Biochemist: The target is a DUF5640 domain-containing protein from Blautia obeum, and the sequence here may be one domain of it: MKKTKVLAVICAISMFVGGCQSDPKKQIIGTWEFDEGFTITFMDDGTFLDDDGRIITGVYSFADDKICLTSQMVSGIRSTNTAMYTYEINGDELTLEDDDQEMVGTKE
The starting binder is a minibinder of 79 residues: NRRIKRGIVEFKVRVRPIRKDGKNVIRGEIGRSIWSQILEIDVDEVTEEQIEDFRDYAIETAREIAERNGWEYRIRELN

Folding the sequences together gives this model.
């Protein structure tokens, strides 16, 4: 790191974190109700629960502006699902987007 | 689920036999965008009929996903 002052700006930004841009890893925690009527709950242990009338659980992680959700199910056939979305959190609104769809949820 | 539809969704489907942990496995891969689903079943012996049956299953899985979301779609089978 070049200057402690850049880190001090970052640290001052961190001291401004009360007003600083939120950490998406903390902002995303909770239950989001999507306009389509399903919910996704993100837990602080890195797991999620997707309730679309069927309960699907898995793990999530962040990479830049993307969130990756991975779940596994076994019912005679092993199934591993991986979804990666571009995400945006604006207050109580979460947007998840890929090439095929955009989903908007509101925090409960 | 399905707030914005972006034209025709293309599902890429590949079904192939593999060896995994000393077992014969038939693996189906279904992909759209950067979403994927990997389906696997252990088999005692790999036959063409099993591969074709699993391919039909993988294609049906993709179809069900598209229909549940109201997507217009097409299937692209890969080798």
């Amino acid at each position: 790191m070049k200057k402690t002052k850049v880190l001090a700006v970052i640290c001052a930004i961190s001291m401004f974190v009360g007003g600083c841009q939120s950490d998406p890893k903390k902002q995303i925690i909770g239950t989001w109700e999507f306009d389509e009527g399903f919910t996704i709950t993100f837990m602080d242990d890195g797991t999620f629960l997707d309730d679309d009338g069927r309960i699907i659980t898995g793990v999530y992680s962040f990479a830049d502006d993307k969130i990756c959700l991975t779940s596994q199910m076994v019912s005679g056939i092993r199934s591993t699902n991986t979804a990666m979305y571009t995400y945006e959190i604006n207050g109580d609104e979460l947007t998840l987007e890929d090439d095929d769809q955009e989903m908007v949820g509101t925090k409960e | 689920n399905r707030r914005i539809k972006r034209g025709i969704v293309e599902f890429k489907v590949r079904v192939r036999p593999i060896r995994k942990d000393g077992k014969n496995v038939i693996r189906g891969e279904i992909g759209r965008s950067i979403w994927s689903q990997i389906l696997e079943i252990d088999v005692d012996e790999v036959t063409e009929e099993q591969i074709e049956d699993f391919r039909d299953y993988a294609i049906e899985t993709a179809r069900e996903i598209a229909e549940r979301n109201g997507w217009e779609y097409r299937i692209r089978e890969l080798n």
How does the starting design sit on the target?

Structural biologist: Mostly edge to edge. The binder's fourth strand, W35 to D42, runs beside the target strand containing R78 to A83. Binder S36, I38 and E40 pair through their backbones with target T82, T80 and R78. Binder E40 and D42 also form salt bridges with target R78, while binder L39, I41, F54 and Y57 cover target I77. At the other end, binder R32 and S33 meet the acidic stretch D98 to D100, and binder W71 rests on target Q101. All of this is modelled: the structures and the changes in binding come from computation, and nothing here has been measured in a lab.

Biochemist: Start with R2K. In the first strand, binder R2 lies against target E36 and F38. Does R2K disrupt the binder's association with the target?

Structural biologist: No, association is predicted to be unaffected, so the starting design remains the running best. K2 shifts to a faint contact with target E102. The likely reason is that lysine keeps the positive charge and much of the length, in a spot where the arginine has no salt bridge to lose.

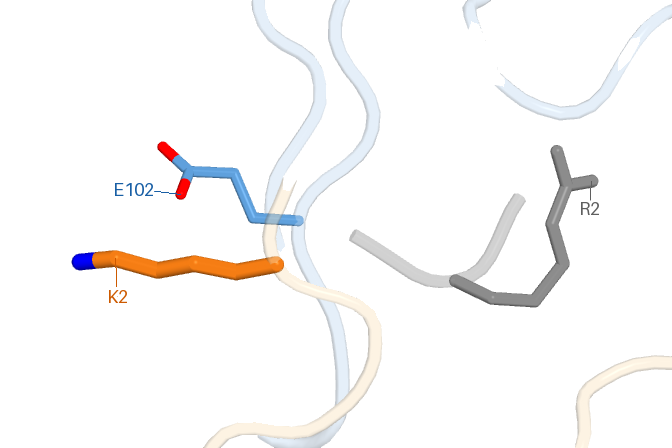
R2K on the binder, with the old binder laid onto the new pose and target E102 drawn; the old side chain is gray, the new one orange and the target blue. Only one of the repeated predictions is pictured each time, with dashes for its possible hydrogen bonds; the text counts only contacts that most of the models share.

Biochemist: Next is L39V, in the fourth strand. L39 lies against target I77 and S79. Would you keep the L39V variant or drop it?

Structural biologist: Drop it; predicted binding suffers badly. The model offers no trustworthy pose, so there are no new contacts to read. Valine is shorter than leucine, and it probably covers I77 and S79 less well.

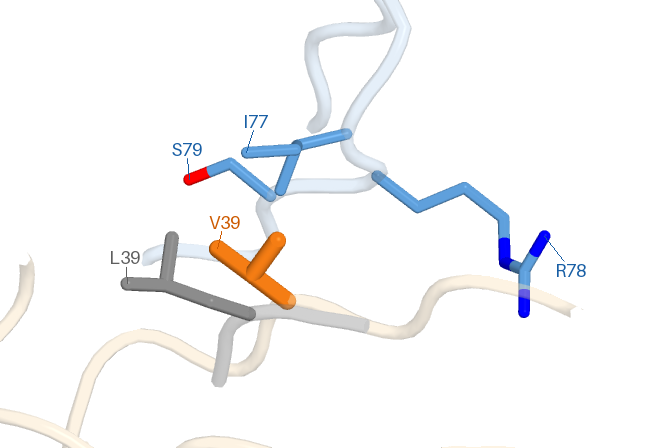
L39V on the binder, laid onto the earlier design's pose, with target I77, R78 and S79 drawn.

Biochemist: Then S36T/I38Y, two substitutions in the same strand. S36 pairs backbone to backbone with target T82, and I38 does the same with target T80. Does S36T/I38Y reduce binding to the target?

Structural biologist: Yes, the prediction is a large reduction, again without a reliable pose. Both new side chains are bigger, and the added bulk may disturb the strand pairing. The two are tested only together, so neither can be blamed alone.

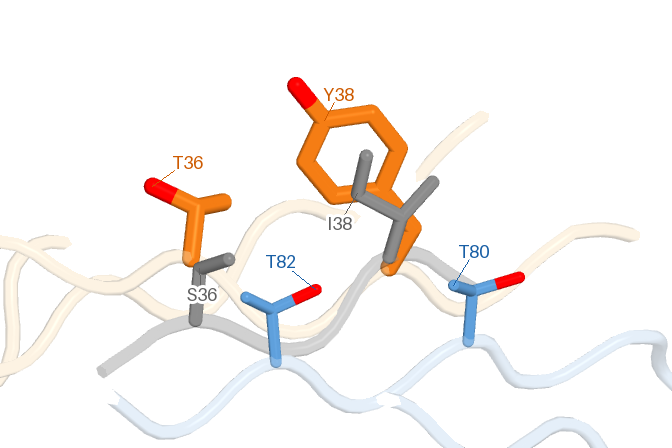
S36T and I38Y on the binder, laid onto the earlier design's pose, with target T80 and T82 drawn.

Biochemist: Now E40D. E40 pairs with the backbone of target R78, lies along its side chain and forms a salt bridge with it. Is E40D likely to make the binder stickier toward the target?

Structural biologist: No, it is likely much less sticky, by prediction, and the running best stands. No dependable pose comes back. Aspartate keeps the negative charge but is shorter, so it may not reach R78 as well.

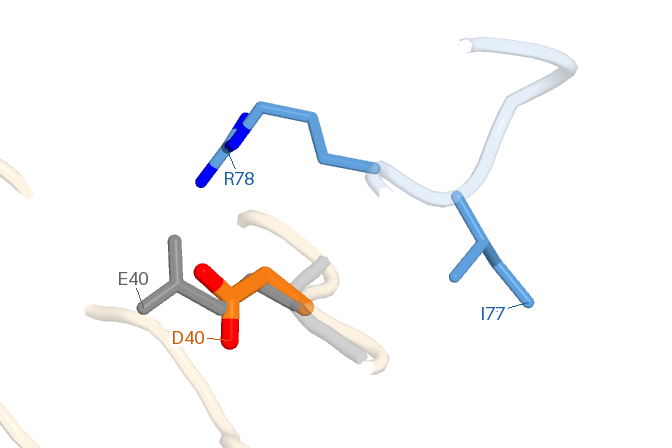
E40D on the binder, laid onto the earlier design's pose, with target I77 and R78 drawn.

Biochemist: What about E40D/I41P? It repeats that aspartate and replaces I41, which lies against target I77. What's the binding verdict?

Structural biologist: Unfavorable: far weaker predicted binding, and no pose worth interpreting. Proline lacks the backbone N–H that strands use for pairing, so it is a doubtful guest here. Still, E40D does badly by itself, so this design can't show what I41P adds.

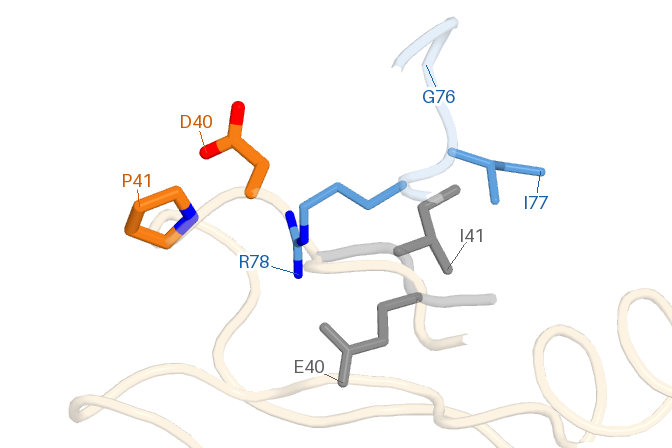
E40D and I41P on the binder, laid onto the earlier design's pose, with target G76, I77 and R78 drawn.

Biochemist: Same position, opposite charge: E40R, again replacing the glutamate that holds target R78. Does the E40R variant outperform the running best at binding?

Structural biologist: No, it underperforms by a wide margin in the prediction, and the pose can't be trusted. Arginine would put a positive charge beside the positive R78, so repulsion probably replaces the salt bridge.

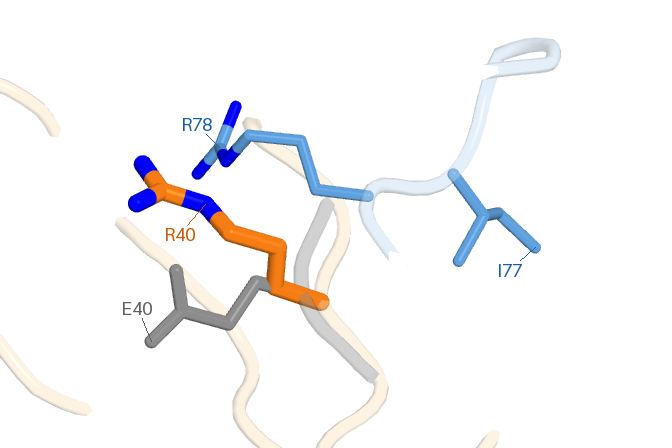
E40R on the binder, laid onto the earlier design's pose, with target I77 and R78 drawn.

Biochemist: Consider R14T/W71F. R14, in the second strand, has no steady contact with the target; W71, in a loop near the end of the chain, rests on target Q101. Does R14T/W71F disrupt the association?

Structural biologist: No, association is predicted to be promoted, and this design becomes the running best. F71 touches both D100 and Q101 of the target, while T14 still touches nothing there. Binder N1 also gains backbone pairing with target V104. The smaller aromatic ring may settle better at this edge, but R14T comes along with it, so the credit isn't settled.

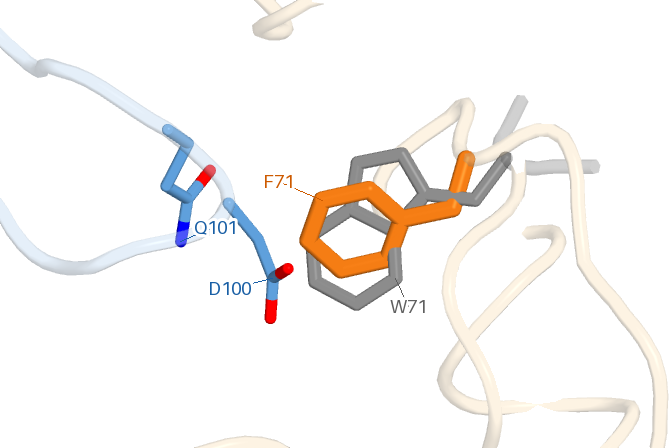
W71F on the binder, with target D100 and Q101 drawn.

Biochemist: On that new background, take S33P. S33 sits in the loop before the fourth strand, where it hydrogen-bonds to target D99 and lies against it. Would you keep the S33P variant or drop it?

Structural biologist: Drop it; predicted binding suffers greatly. P33 has no steady contact with the target. Its neighbor I34 gains backbone pairing with target M84, yet that doesn't rescue the design. Proline's side chain can't hydrogen-bond, which probably explains the lost hold on D99.

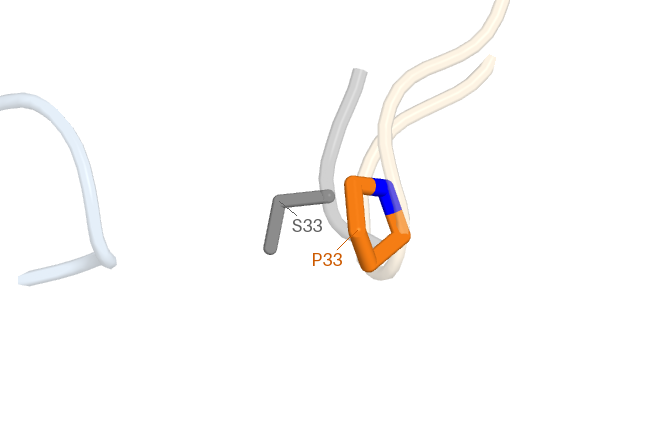
S33P on the binder, with the old binder laid onto the new pose; no target residue is close enough to be drawn.

Biochemist: R32K is next. R32, at the end of the third strand, forms salt bridges with target D98 and D100 and lies against D100. Does R32K reduce binding to the target?

Structural biologist: Yes, it is predicted to reduce it, so the arginine stays. K32 keeps both salt bridges and the contact with D100, so its own contacts don't explain the loss. Nearby, binder K5 lets go of target Q101. Arginine's wider charged group may simply suit two aspartates better.

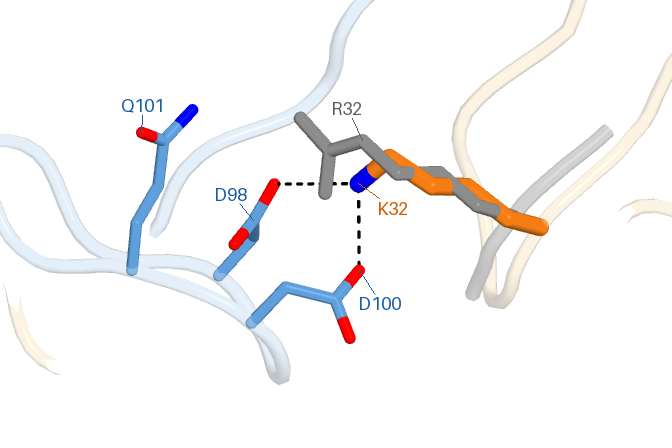
R32K on the binder, with target D98, D100 and Q101 drawn.

Biochemist: Now a pair on two strands, R3H/Q37Y. R3 pairs with the backbone of target E102 and forms a salt bridge with it; Q37 hydrogen-bonds to target S79. Is R3H/Q37Y likely to make the binder stickier?

Structural biologist: No, it is likely far less sticky, by prediction, and there is no credible pose to examine. Tyrosine is much bulkier than glutamine and may not fit at 37, though the change at R3 could contribute too.

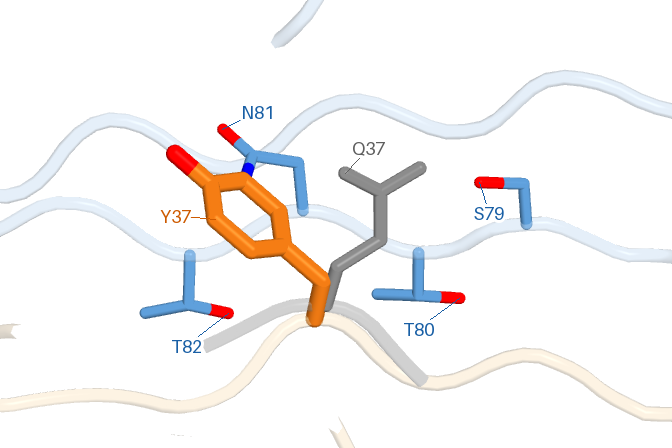
Q37Y on the binder, laid onto the earlier design's pose, with target S79, T80, N81 and T82 drawn.

Biochemist: R3K/Q37W touches the same two positions, so the same E102 and S79 contacts are at stake. What's the binding verdict?

Structural biologist: Unfavorable: much weaker predicted binding. K3 keeps the backbone pairing with target E102 but loses the salt bridge. W37 still hydrogen-bonds to target S79 and now also lies against N81, while binder N1 loses its pairing with target V104. A large aromatic at 37 is again a plausible culprit, but the two substitutions aren't separated.

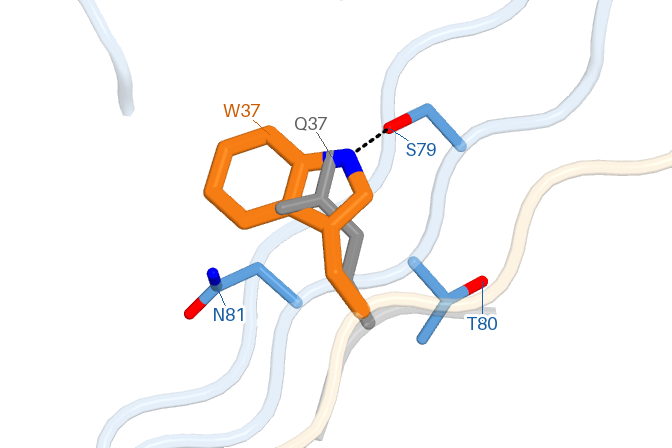
Q37W on the binder, with target S79, T80 and N81 drawn.

Biochemist: Next, N1M/E40W. N1 pairs with target V104, makes a backbone hydrogen bond to D35 and touches F34 and V104. E40 has its familiar pairing and salt bridge with target R78. Does the N1M/E40W variant outperform the running best?

Structural biologist: No, it underperforms in the prediction. M1 pairs with target F34 and V104 but loses D35. W40 keeps the backbone pairing and spreads over target R78, S79 and T80, without the salt bridge. An uncharged ring probably can't replace glutamate's charge opposite R78, although N1M may matter as well.

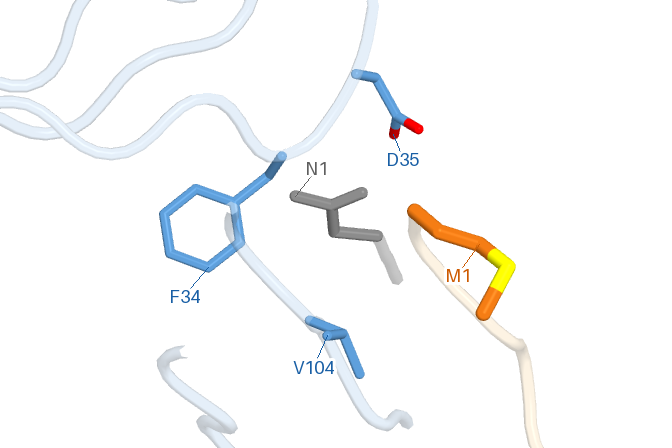
N1M on the binder, with the old binder laid onto the new pose and target F34, D35 and V104 drawn.

Biochemist: Here is a pair away from the contacts: R6P/G31S. R6 is in a loop and G31 in the third strand, and neither steadily touches the target. Does R6P/G31S disrupt the association?

Structural biologist: No, association is predicted to be promoted, and the pair joins the running best. P6 and S31 don't touch the target either, so the contacts don't explain the gain. Nor can it be assigned to one of the two.

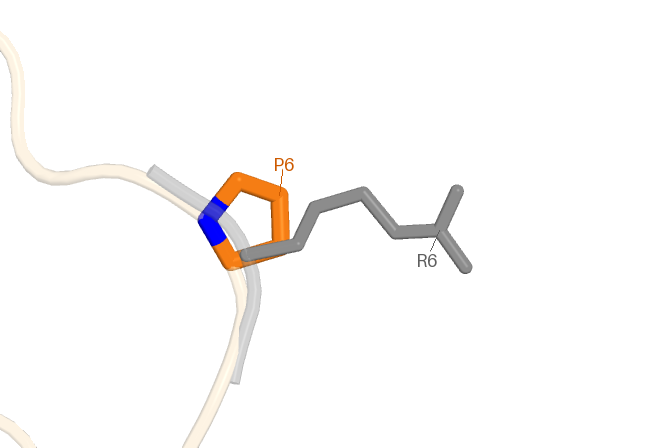
R6P on the binder; no target residue is close enough to be drawn.

Biochemist: With those carried forward, try I4N/E40Y. I4, in the first strand, only grazes target D100 and Q101; E40 still holds target R78. Would you keep the I4N/E40Y variant or drop it?

Structural biologist: Drop it; predicted binding suffers. N4 grazes the same two residues. Y40 keeps the backbone pairing and lies along target R78, but the salt bridge is gone. Binder L39 also loses its contact with target I77, and Q37 its hydrogen bond to S79. Losing the charge at 40 is the likelier cause, with I4N not ruled out.

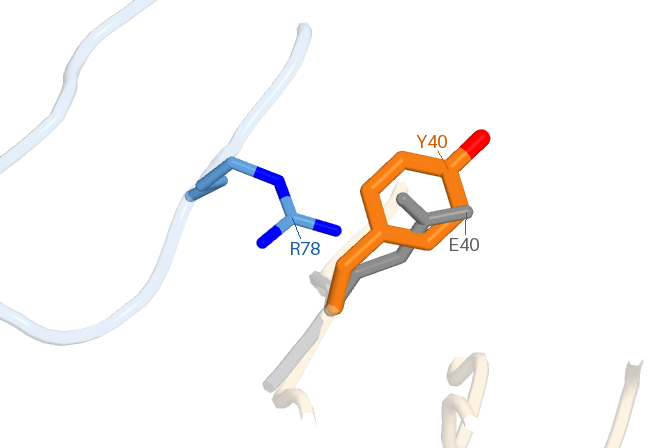
E40Y on the binder, with target R78 drawn.

Biochemist: Then N1R/R68N. N1 pairs with target F34 and V104 and makes a backbone hydrogen bond to D35. R68, on the helix, sits near target R54, a like charge. Does N1R/R68N reduce binding?

Structural biologist: No, predicted binding holds, and the running best is unchanged. R1 keeps the pairing and adds a salt bridge with target E93, but the hydrogen bond to D35 goes. N68 has no steady contact, so the like-charge clash is relieved. Those gains may be too far out at the edge to count for much.

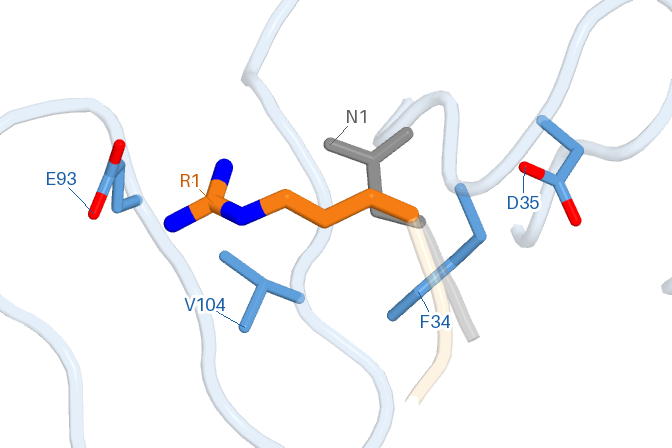
N1R on the binder, with target F34, D35, E93 and V104 drawn.

Biochemist: Back to the loop before the fourth strand, with I34T. I34 lies against target M84. Is I34T likely to make the binder stickier toward the target?

Structural biologist: Yes, likely stickier, by prediction, and T34 enters the running best. T34 still touches M84, and it adds backbone pairing plus a side-chain hydrogen bond to the M84 backbone. Binder S33 also gains a hydrogen bond to the backbone of target D99. Threonine's hydroxyl, which isoleucine lacks, is the probable reason.

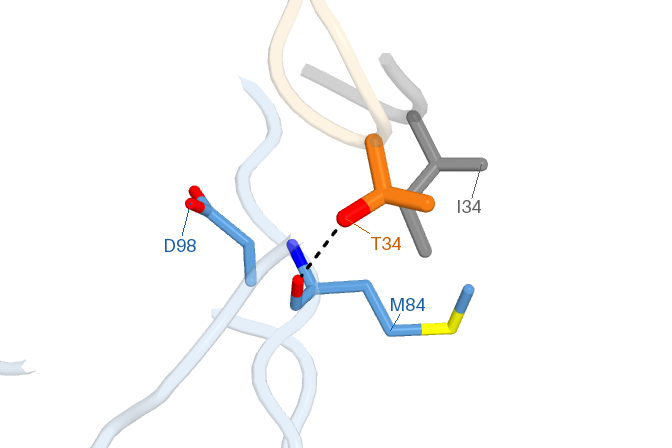
I34T on the binder, with target M84 and D98 drawn.

Biochemist: And R3N/L39E? R3 has its backbone pairing and salt bridge with target E102, and L39 lies against target I77 and S79. What's the binding verdict?

Structural biologist: Indifferent: no real change is predicted, so R3 and L39 stay. N3 keeps the pairing and swaps the salt bridge for a hydrogen bond to E102. E39 still lies against I77 and S79 and adds a hydrogen bond to S79. Glutamate is about as long as leucine, which may be why it copes where the shorter valine doesn't.

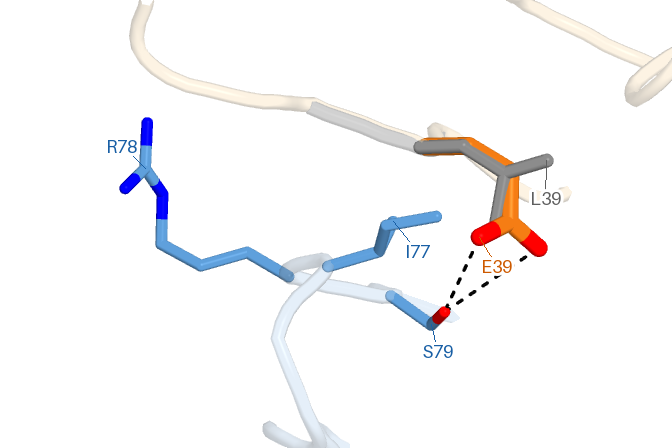
L39E on the binder, with target I77, R78 and S79 drawn.

Biochemist: So which design comes out on top?

Structural biologist: The one carrying R14T/W71F, R6P/G31S and I34T, which is predicted to bind far better than the starting design. Its sequence: NRRIKPGIVEFKVTVRPIRKDGKNVIRGEISRSTWSQILEIDVDEVTEEQIEDFRDYAIETAREIAERNGFEYRIRELN

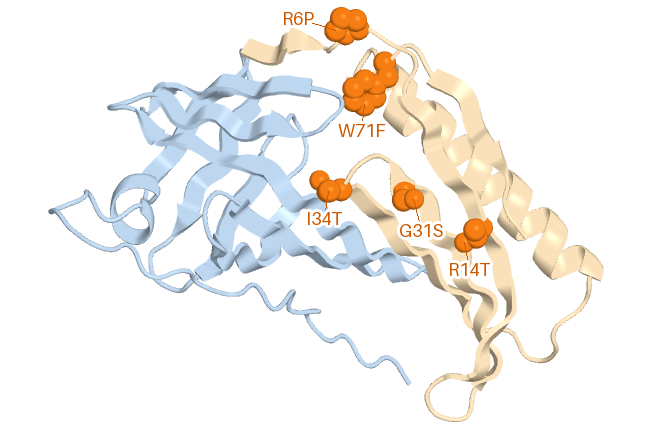
The whole final complex, with the target pale blue, the binder pale orange and the side chains that differ from the start as orange spheres.

Biochemist: What does this target want from a binder, then?

Structural biologist: The predictions favor a strand laid along target R78 to T82, with side chains matched to each position. At 40, they favor glutamate facing R78: aspartate and arginine each fare far worse alone, and the designs with tryptophan or tyrosine also lose ground. At 39, a side chain with leucine's length is favored over valine; glutamate seems tolerated, though it is seen only alongside R3N. At 37, keep glutamine and be wary of large aromatics, remembering that R3 changes in both of those designs. At 36 and 38, keep serine and isoleucine, since the bulkier pair fails together.

Biochemist: And toward the acidic end?

Structural biologist: Keep arginine at 32 for D98 and D100, since lysine is predicted to be weaker even with its salt bridges intact. Keep serine at 33 for D99 and avoid proline there. At 34, a small side chain that can hydrogen-bond to M84 is favored over a purely greasy one. Phenylalanine at 71 looks good against D100 and Q101, with the caveat that it arrives with R14T. The first strand seems more forgiving: R2K is neutral, and N1R and R3N each sit in designs that hold level. Finally, R6P/G31S is a reminder that substitutions away from the target can matter in the predictions even when no contact shows why.